# Editing a nanobody against an ArsR family regulator

The nanobody in this study covered a mostly helical surface of an ArsR family transcriptional regulator from Methanomicrobiales, where aromatic and other nonpolar side chains lay among charged ones.

Target sequence: MTHSDDQSGYHRSEWRKISQDLTGREIVYFISGSPDGVRETKIKSFMHDVFRFSFSGSIEPHLEKIEKDGLISKETTRSGARIWHANHDKVIEMVTNELDEMKYREKELRELHAFLINTYGD

Starting nanobody: QVQLQESGGGLVQAGGSLRLSCAASGTIAGFANMGWYRQAPGKEREFVATINWAGSTKYADSVKGRFTISRDNAKNTVYLQMNSLKPEDTAVYYCAVSRRFFGPAEYWGQGTQVTVSS

Folding the sequences together gives this model.
Amino acid sequence: MTHSDDQSGYHRSEWRKISQDLTGREIVYFISGSPDGVRETKIKSFMHDVFRFSFSGSIEPHLEKIEKDGLISKETTRSGARIWHANHDKVIEMVTNELDEMKYREKELRELHAFLINTYGD
Amino acid sequence: QVQLQESGGGLVQAGGSLRLSCAASGTIAGFANMGWYRQAPGKEREFVATINWAGSTKYADSVKGRFTISRDNAKNTVYLQMNSLKPEDTAVYYCAVSRRFFGPAEYWGQGTQVTVSS
């Protein structure tokens, strides 16, 4: 993942896709903040109660899309319940890369802002 | 809009207990994070405890083993059970909540005074 993705768009990171999808981002945050894992019913109630978002069908296909990105994995209990866990090393790597990208973007904007003030301001 | 109503503060002797409550009302039915902060006169506000939607808790080292945070999602309420209180626990205690799991609190209560006498 590189800064060139911002110019061309063809090498976007999977974290950027998830971070632009509000429901996906908050789900990953919830699971990542829950070291013991999270049941699917709890994820559903969280999204409903906190963000007033209701899934039109089962939540599992949405979670499976995130699982394909490597950020979460499921565990099936003896009773058949599904518990979702964050893949800690992968999430840390992706967040670290996003933090680096945000720092670069901040520097770009600060330079543009300074140029605009100097060129067109008082 | 969210309003936070804190209660349970007051004057207590060292070694005593208090239970703080903070009920959230308004258009938001739940919060990813709920927590307590405190500020003593002349000091910066400091973290005390948080509890997230999944029930996971964090505590400041100075209160571990003495304070217990809990929440009741149906009542949209967070509690702080404070045991074995010490004079250094004297502060204004603030409830704080956020819809986000990470990041700064979105809403703050007005605070409730806790005074621990020797």

The target's helices presented Y29, F30, F46, V50 and F51 alongside the charged R25, E26, K42 and D49, while its loops supplied S34, P35 and R52. The binder reached this surface with its three binding loops, CDR1, CDR2 and CDR3. Numbering runs sequentially along each chain and follows no antibody scheme.

All structures were computer models, and all effects on binding were predicted from them rather than measured. Each variant was built on the best design so far, called the baseline, and compared with it.

## S56E

With S56E, the binder's predicted hold on the target loosened. S56 in CDR2 had only grazed target G33 and P35. A longer, negative side chain may have been unwelcome near target D36, but the variant could not be placed reliably enough to check. The starting design remained the baseline.

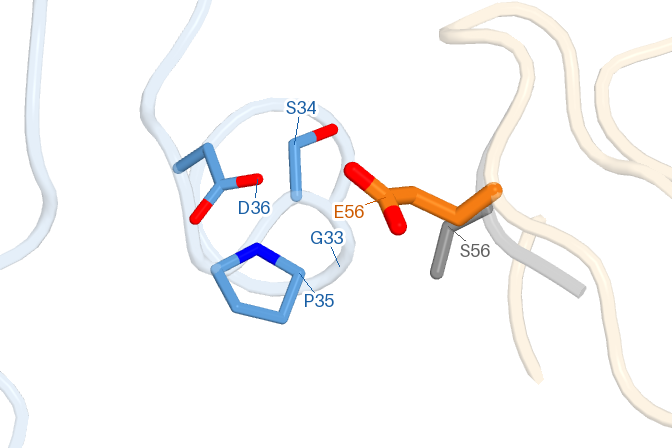
S56E near target G33, P35 and D36, with the old side chain in gray, the new one in orange and target residues in blue. These views use one predicted model apiece and draw its polar contacts as dashes; a bond that most other predictions lack is treated as absent in the text.

## G30Y

The computed binding call for G30Y was a loss. G30 in CDR1 had brushed target D49 and V50, and the variant had no dependable pose. Glycine takes little room and permits unusual backbone angles, so tyrosine may have crowded or strained the loop.

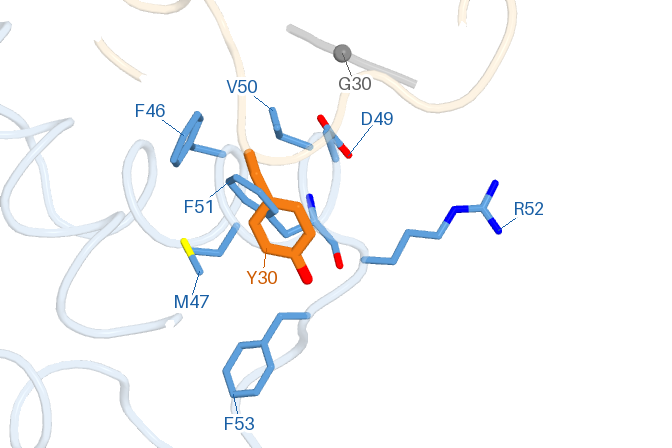
G30Y laid onto the baseline pose, near target F46, D49, V50 and R52.

## A32V/R100L

Introduced into the baseline, A32V/R100L produced a predicted loss in binding. A32 in CDR1 had rested against target F46. R100 in CDR3 had formed a salt bridge with target E26, despite the nearby positive charge of target R25. Leucine cannot keep that bridge, and valine needs more room than alanine, but the new contacts were uncertain and neither edit could be blamed alone.

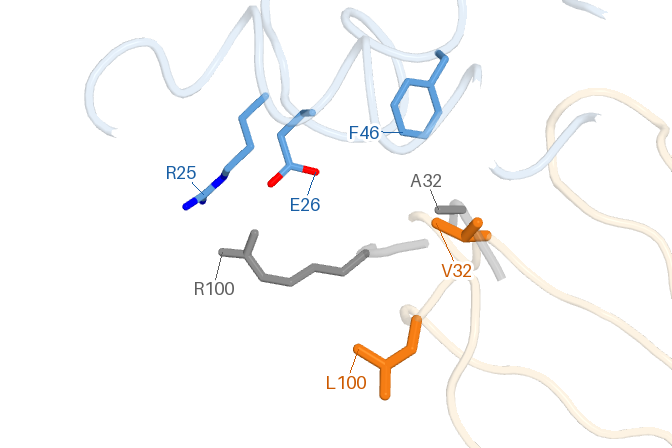
A32V/R100L with target R25, E26 and F46.

## I28Y

Taken alone, the I28Y variant was predicted to bind less tightly than the baseline. I28 in CDR1 had made no consistent contact with the target, and the variant's placement was unresolved, so the contacts did not explain the loss.

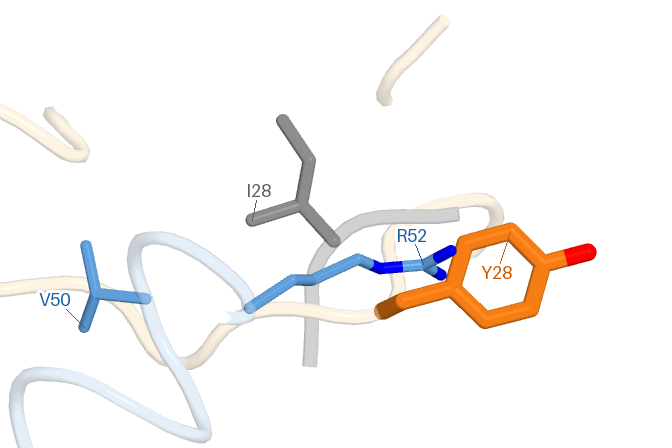
I28Y laid onto the baseline pose, near target V50 and R52.

## A29S/A32V

In predicted binding, A29S/A32V underperformed the baseline. Within CDR1, A29 had skimmed target D49 and A32 had met target F46. No clear pose emerged. Both variants containing A32V had now lost, hinting at limited room against that ring, although neither isolated the edit.

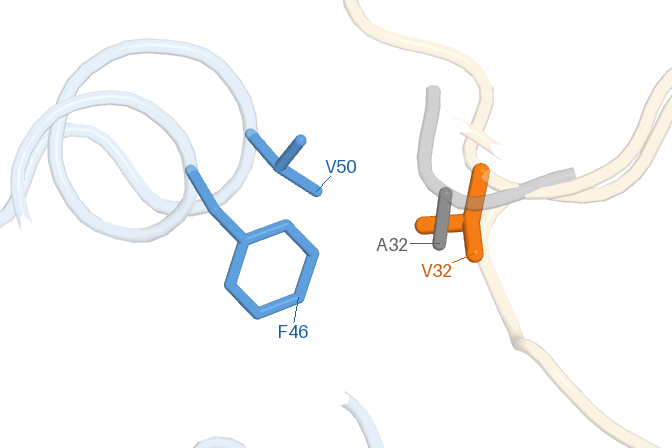
A32V with target F46 and V50.

## N52L/F101A

With N52L/F101A, the modelled grip on the target weakened. N52 in CDR2 had hydrogen-bonded to the backbone of target G33, while F101 in CDR3 had lain against target Y29, F30 and F46. Leucine's side chain cannot form a hydrogen bond, and alanine has no ring. Either change could have mattered, and there was no trustworthy structure to help separate them.

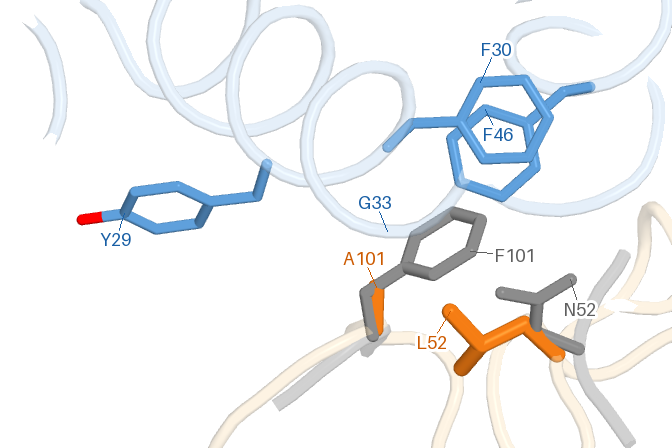
N52L/F101A with target Y29, F30, G33 and F46.

## S56G/F102V

The predicted result for S56G/F102V was a loss of binding. Binder S56 had made only glancing contact with target G33 and P35, whereas F102 in CDR3 had covered target Y29 and G33. The variant's pose was uncertain. A more flexible CDR2 and the missing aromatic ring were both plausible causes.

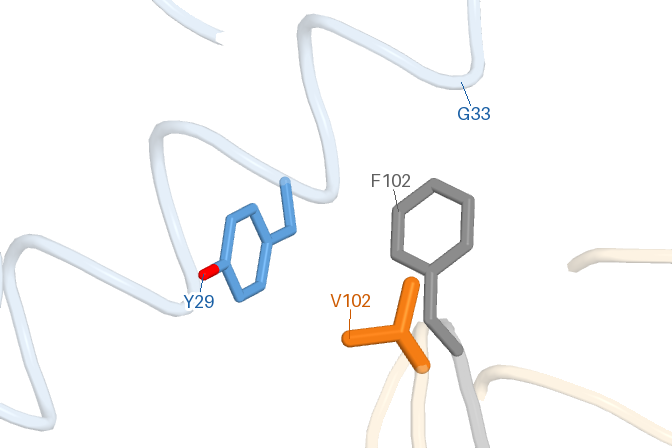
F102V with target Y29 and G33.

## F101K

Placed in the baseline, F101K lowered predicted binding. The edit replaced the ring facing target Y29, F30 and F46 with a long, positively charged chain. The models did not settle on an arrangement, but burying a charge among aromatic rings could have carried a cost, because charged groups give up water reluctantly.

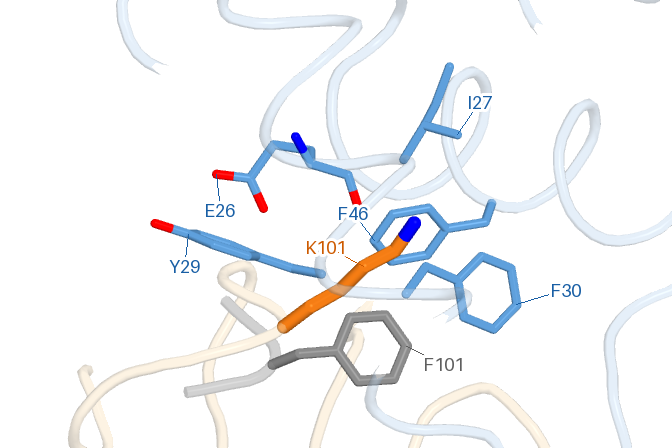
F101K laid onto the baseline pose, near target E26, Y29, F30 and F46.

## G30Y/N52S

The G30Y/N52S variant was expected to bind less tightly than the baseline. It again put bulk beside target D49 and V50, and it shortened the binder side chain that had reached the backbone of target G33. No reliable complex resulted. Since G30Y had already lost alone, this said little about N52S.

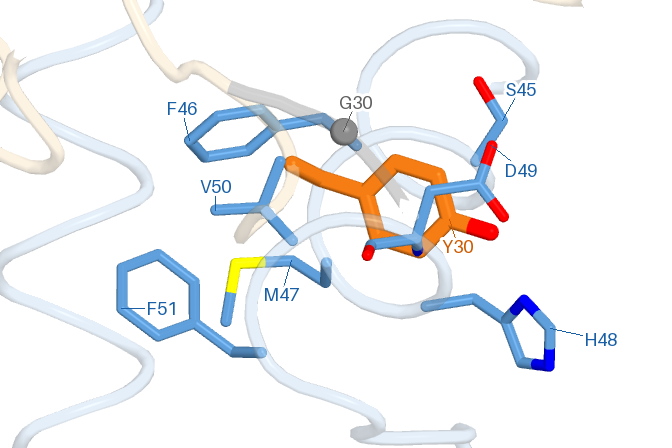
G30Y laid onto the baseline pose, near target S45, F46, D49 and V50.

## T27L

Set against the baseline, T27L fell short in predicted binding. T27 in CDR1 had made a backbone hydrogen bond with target R52, and leucine's contacts could not be established. Leucine has the same backbone atoms, so any effect on that bond was probably indirect, perhaps through loop shape.

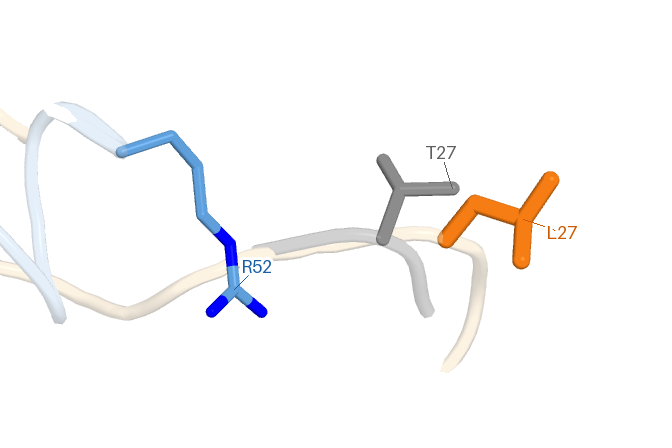
T27L with target R52.

## G30N/F31M

With G30N/F31M, the binder's computed hold slackened. Both CDR1 residues had made only light contact, G30 with target D49 and V50, and F31 with target V50. The variant lacked a well-defined pose. An altered loop shape was a possible cause, but it could not be assigned to either edit.

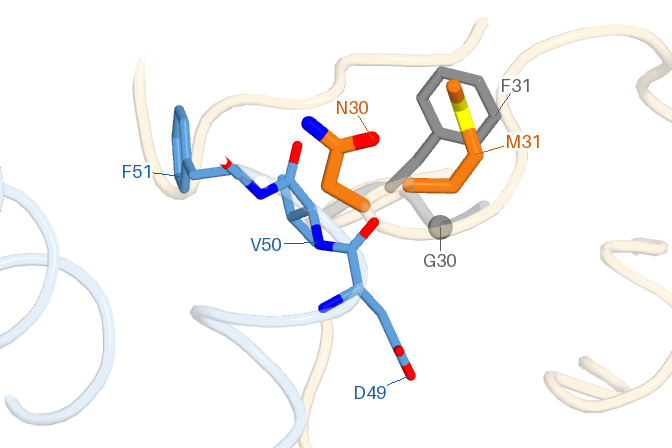
G30N/F31M laid onto the baseline pose, near target D49, V50 and F51.

## G30S

The computed binding call for G30S was essentially no change. Serine made no lasting target contact, yet the binder shifted. Its F31 now lay against target F30, K42 and S45, while its A32 left target F46 and its W53 left target F46 and D49.

The gains may have offset the losses, which shows how different interfaces can earn similar predictions. The edit was not kept, and the starting design was still the baseline.

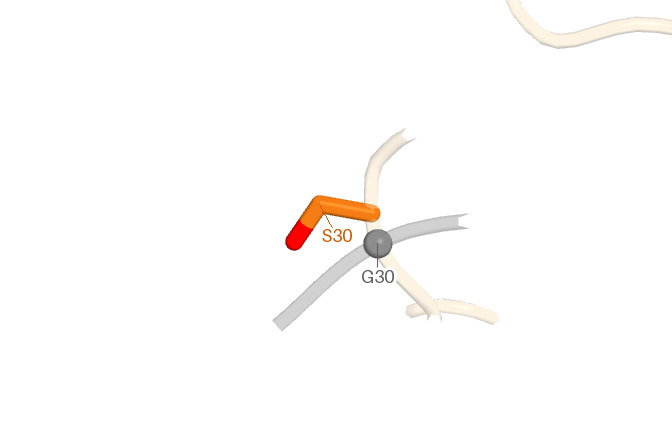
G30S with the old binder laid onto the new pose and no target residue close enough to draw.

## G30F

Introduced into the baseline, G30F brought a predicted loss in binding. The ring had no secure placement where glycine had brushed target D49 and V50. Phenylalanine lacks tyrosine's hydroxyl, yet both lost while serine was tolerated, suggesting that bulk was the difficulty here.

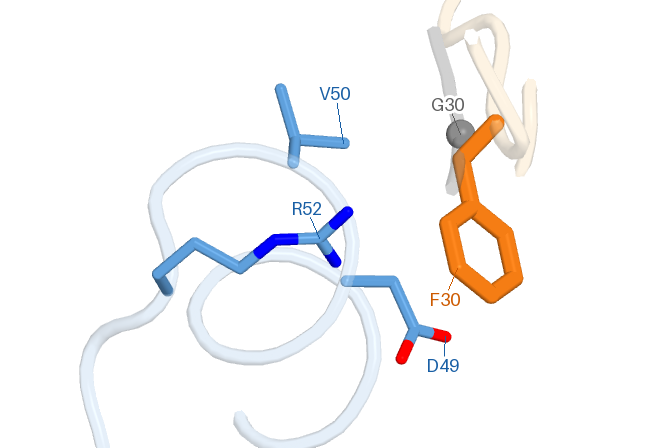
G30F with target D49, V50 and R52.

## F102V

On its own, F102V was predicted to bind more weakly than the baseline. The edit was therefore unfavorable even without S56G. Its new contacts were unresolved, but short, branched valine probably could not cover target Y29 and G33 as the flat ring had.

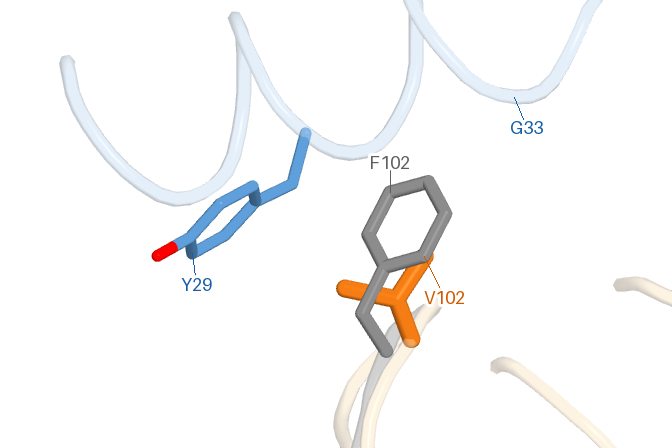
F102V beside target Y29 and G33.

## W53Y

In predicted binding, W53Y outperformed the baseline. W53 in CDR2 had lain across target F30, K42, F46, D49 and V50. Tyrosine still sat against target F30, K42 and F46, gave up V50, reached S45, and hydrogen-bonded to D49 and the backbone of S45. Elsewhere, binder A29 gained a backbone-to-backbone hydrogen bond with target D49, and binder F102 lost its packing against target G33.

Tyrosine seemed to suit this mixed surface by offering a ring to the nonpolar part and a hydroxyl to the polar part. W53Y was carried forward as the new baseline.

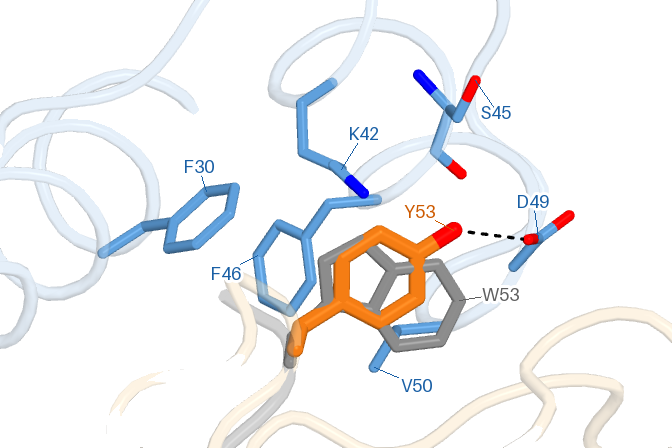
W53Y with target F30, K42, S45, F46, D49 and V50.

## R99S/R100E

With R99S/R100E, the predicted hold on the target loosened sharply. R99 in CDR3 had leaned on target V50 and F51, a reminder that arginine's long chain can serve as a packing surface. Serine removed most of that chain, while R100E turned the salt-bridge partner of target E26 into a like charge. Lost packing and repulsion may both have contributed, but the edits came together and gave no credible pose. Neither was kept.

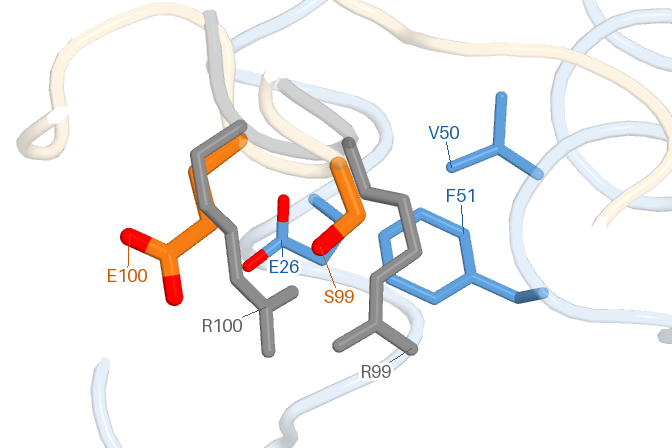
R99S/R100E with target E26, V50 and F51.

## A54G/A105P

The computed binding call for A54G/A105P was a gain. A54 in CDR2 had pressed against target F30, whereas glycine only grazed target F30, S34 and K42. Position 105 in CDR3 had no persistent target contact before or after. Binder Y53 also lost its packing against target S45 and its hydrogen bond to that residue's backbone.

These contacts did not explain the gain. Glycine may have let CDR2 relax, or proline may have stiffened CDR3, but neither was tested alone. Both joined W53Y in the baseline.

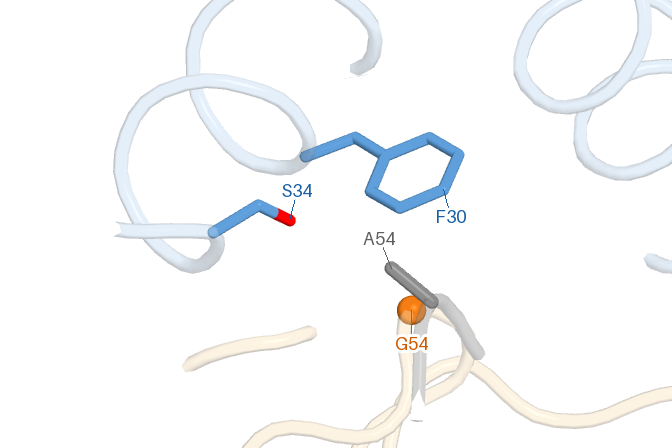
A54G with target F30 and S34.

## F101S

Introduced into the baseline, F101S produced a predicted gain in binding. The ring had contacted target Y29, F30 and F46, and serine retained only Y29. Binder R100 also lost packing against target F51. In CDR2, however, N52 gained a hydrogen bond to target S34, and Y53 bonded to both the side chain and backbone of target S45.

A small, uncharged residue may have let the neighboring loop settle more favorably, which long, charged lysine might not allow. Alanine was also small, but its loss had come together with N52L. Both earlier variants were built on the starting design, so serine's benefit may have depended on the intervening edits. F101S was kept.

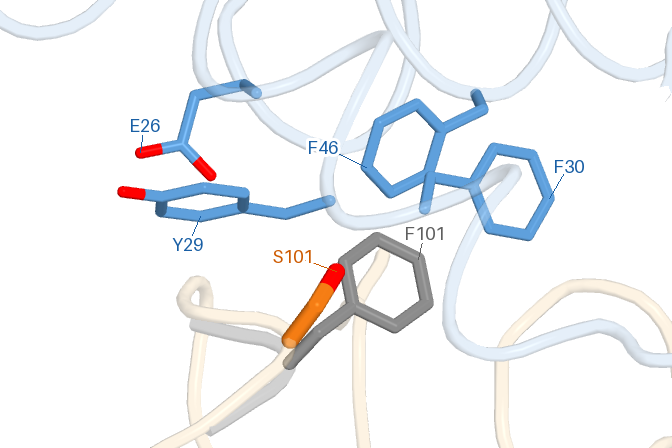
F101S with target E26, Y29, F30 and F46.

## W53Y/A54G/F101S/A105P

The best design combined W53Y/A54G/F101S/A105P. Its predicted binding was far better than that of the start, and its interface was modelled with confidence.

Final nanobody: QVQLQESGGGLVQAGGSLRLSCAASGTIAGFANMGWYRQAPGKEREFVATINYGGSTKYADSVKGRFTISRDNAKNTVYLQMNSLKPEDTAVYYCAVSRRSFGPPEYWGQGTQVTVSS

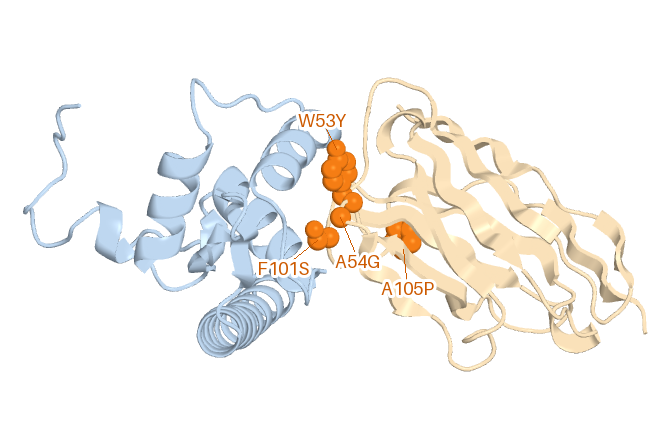
The whole final complex, with the target in pale blue, the binder in pale orange and the side chains that differ from the start as orange spheres.

## What this target wants from a binder

In CDR2, the predictions favored tyrosine at binder position 53, with its ring against target F30 and F46 and its hydroxyl bonded to target S45 and D49. Beside it, the polar N52 bonded to target G33 and S34. Glycine at binder position 54 was supported only in combination with proline at 105.

In CDR3, they favored keeping the long R99 against target V50, the positive R100 opposite target E26, and the aromatic F102 over target Y29 and G33. With the other retained edits present, a small serine at 101 suited better than a ring.

In CDR1, they favored the original residues. T27 and G30 made backbone hydrogen bonds with target R52 and D49, respectively, while the small A29 and A32 fitted against target D49 and F46.

The binder changes to avoid, on these predictions, were rings at 30, leucine at 27, tyrosine at 28, glutamate at 56, lysine at 101, valine at 102 and, above all, the pair R99S/R100E.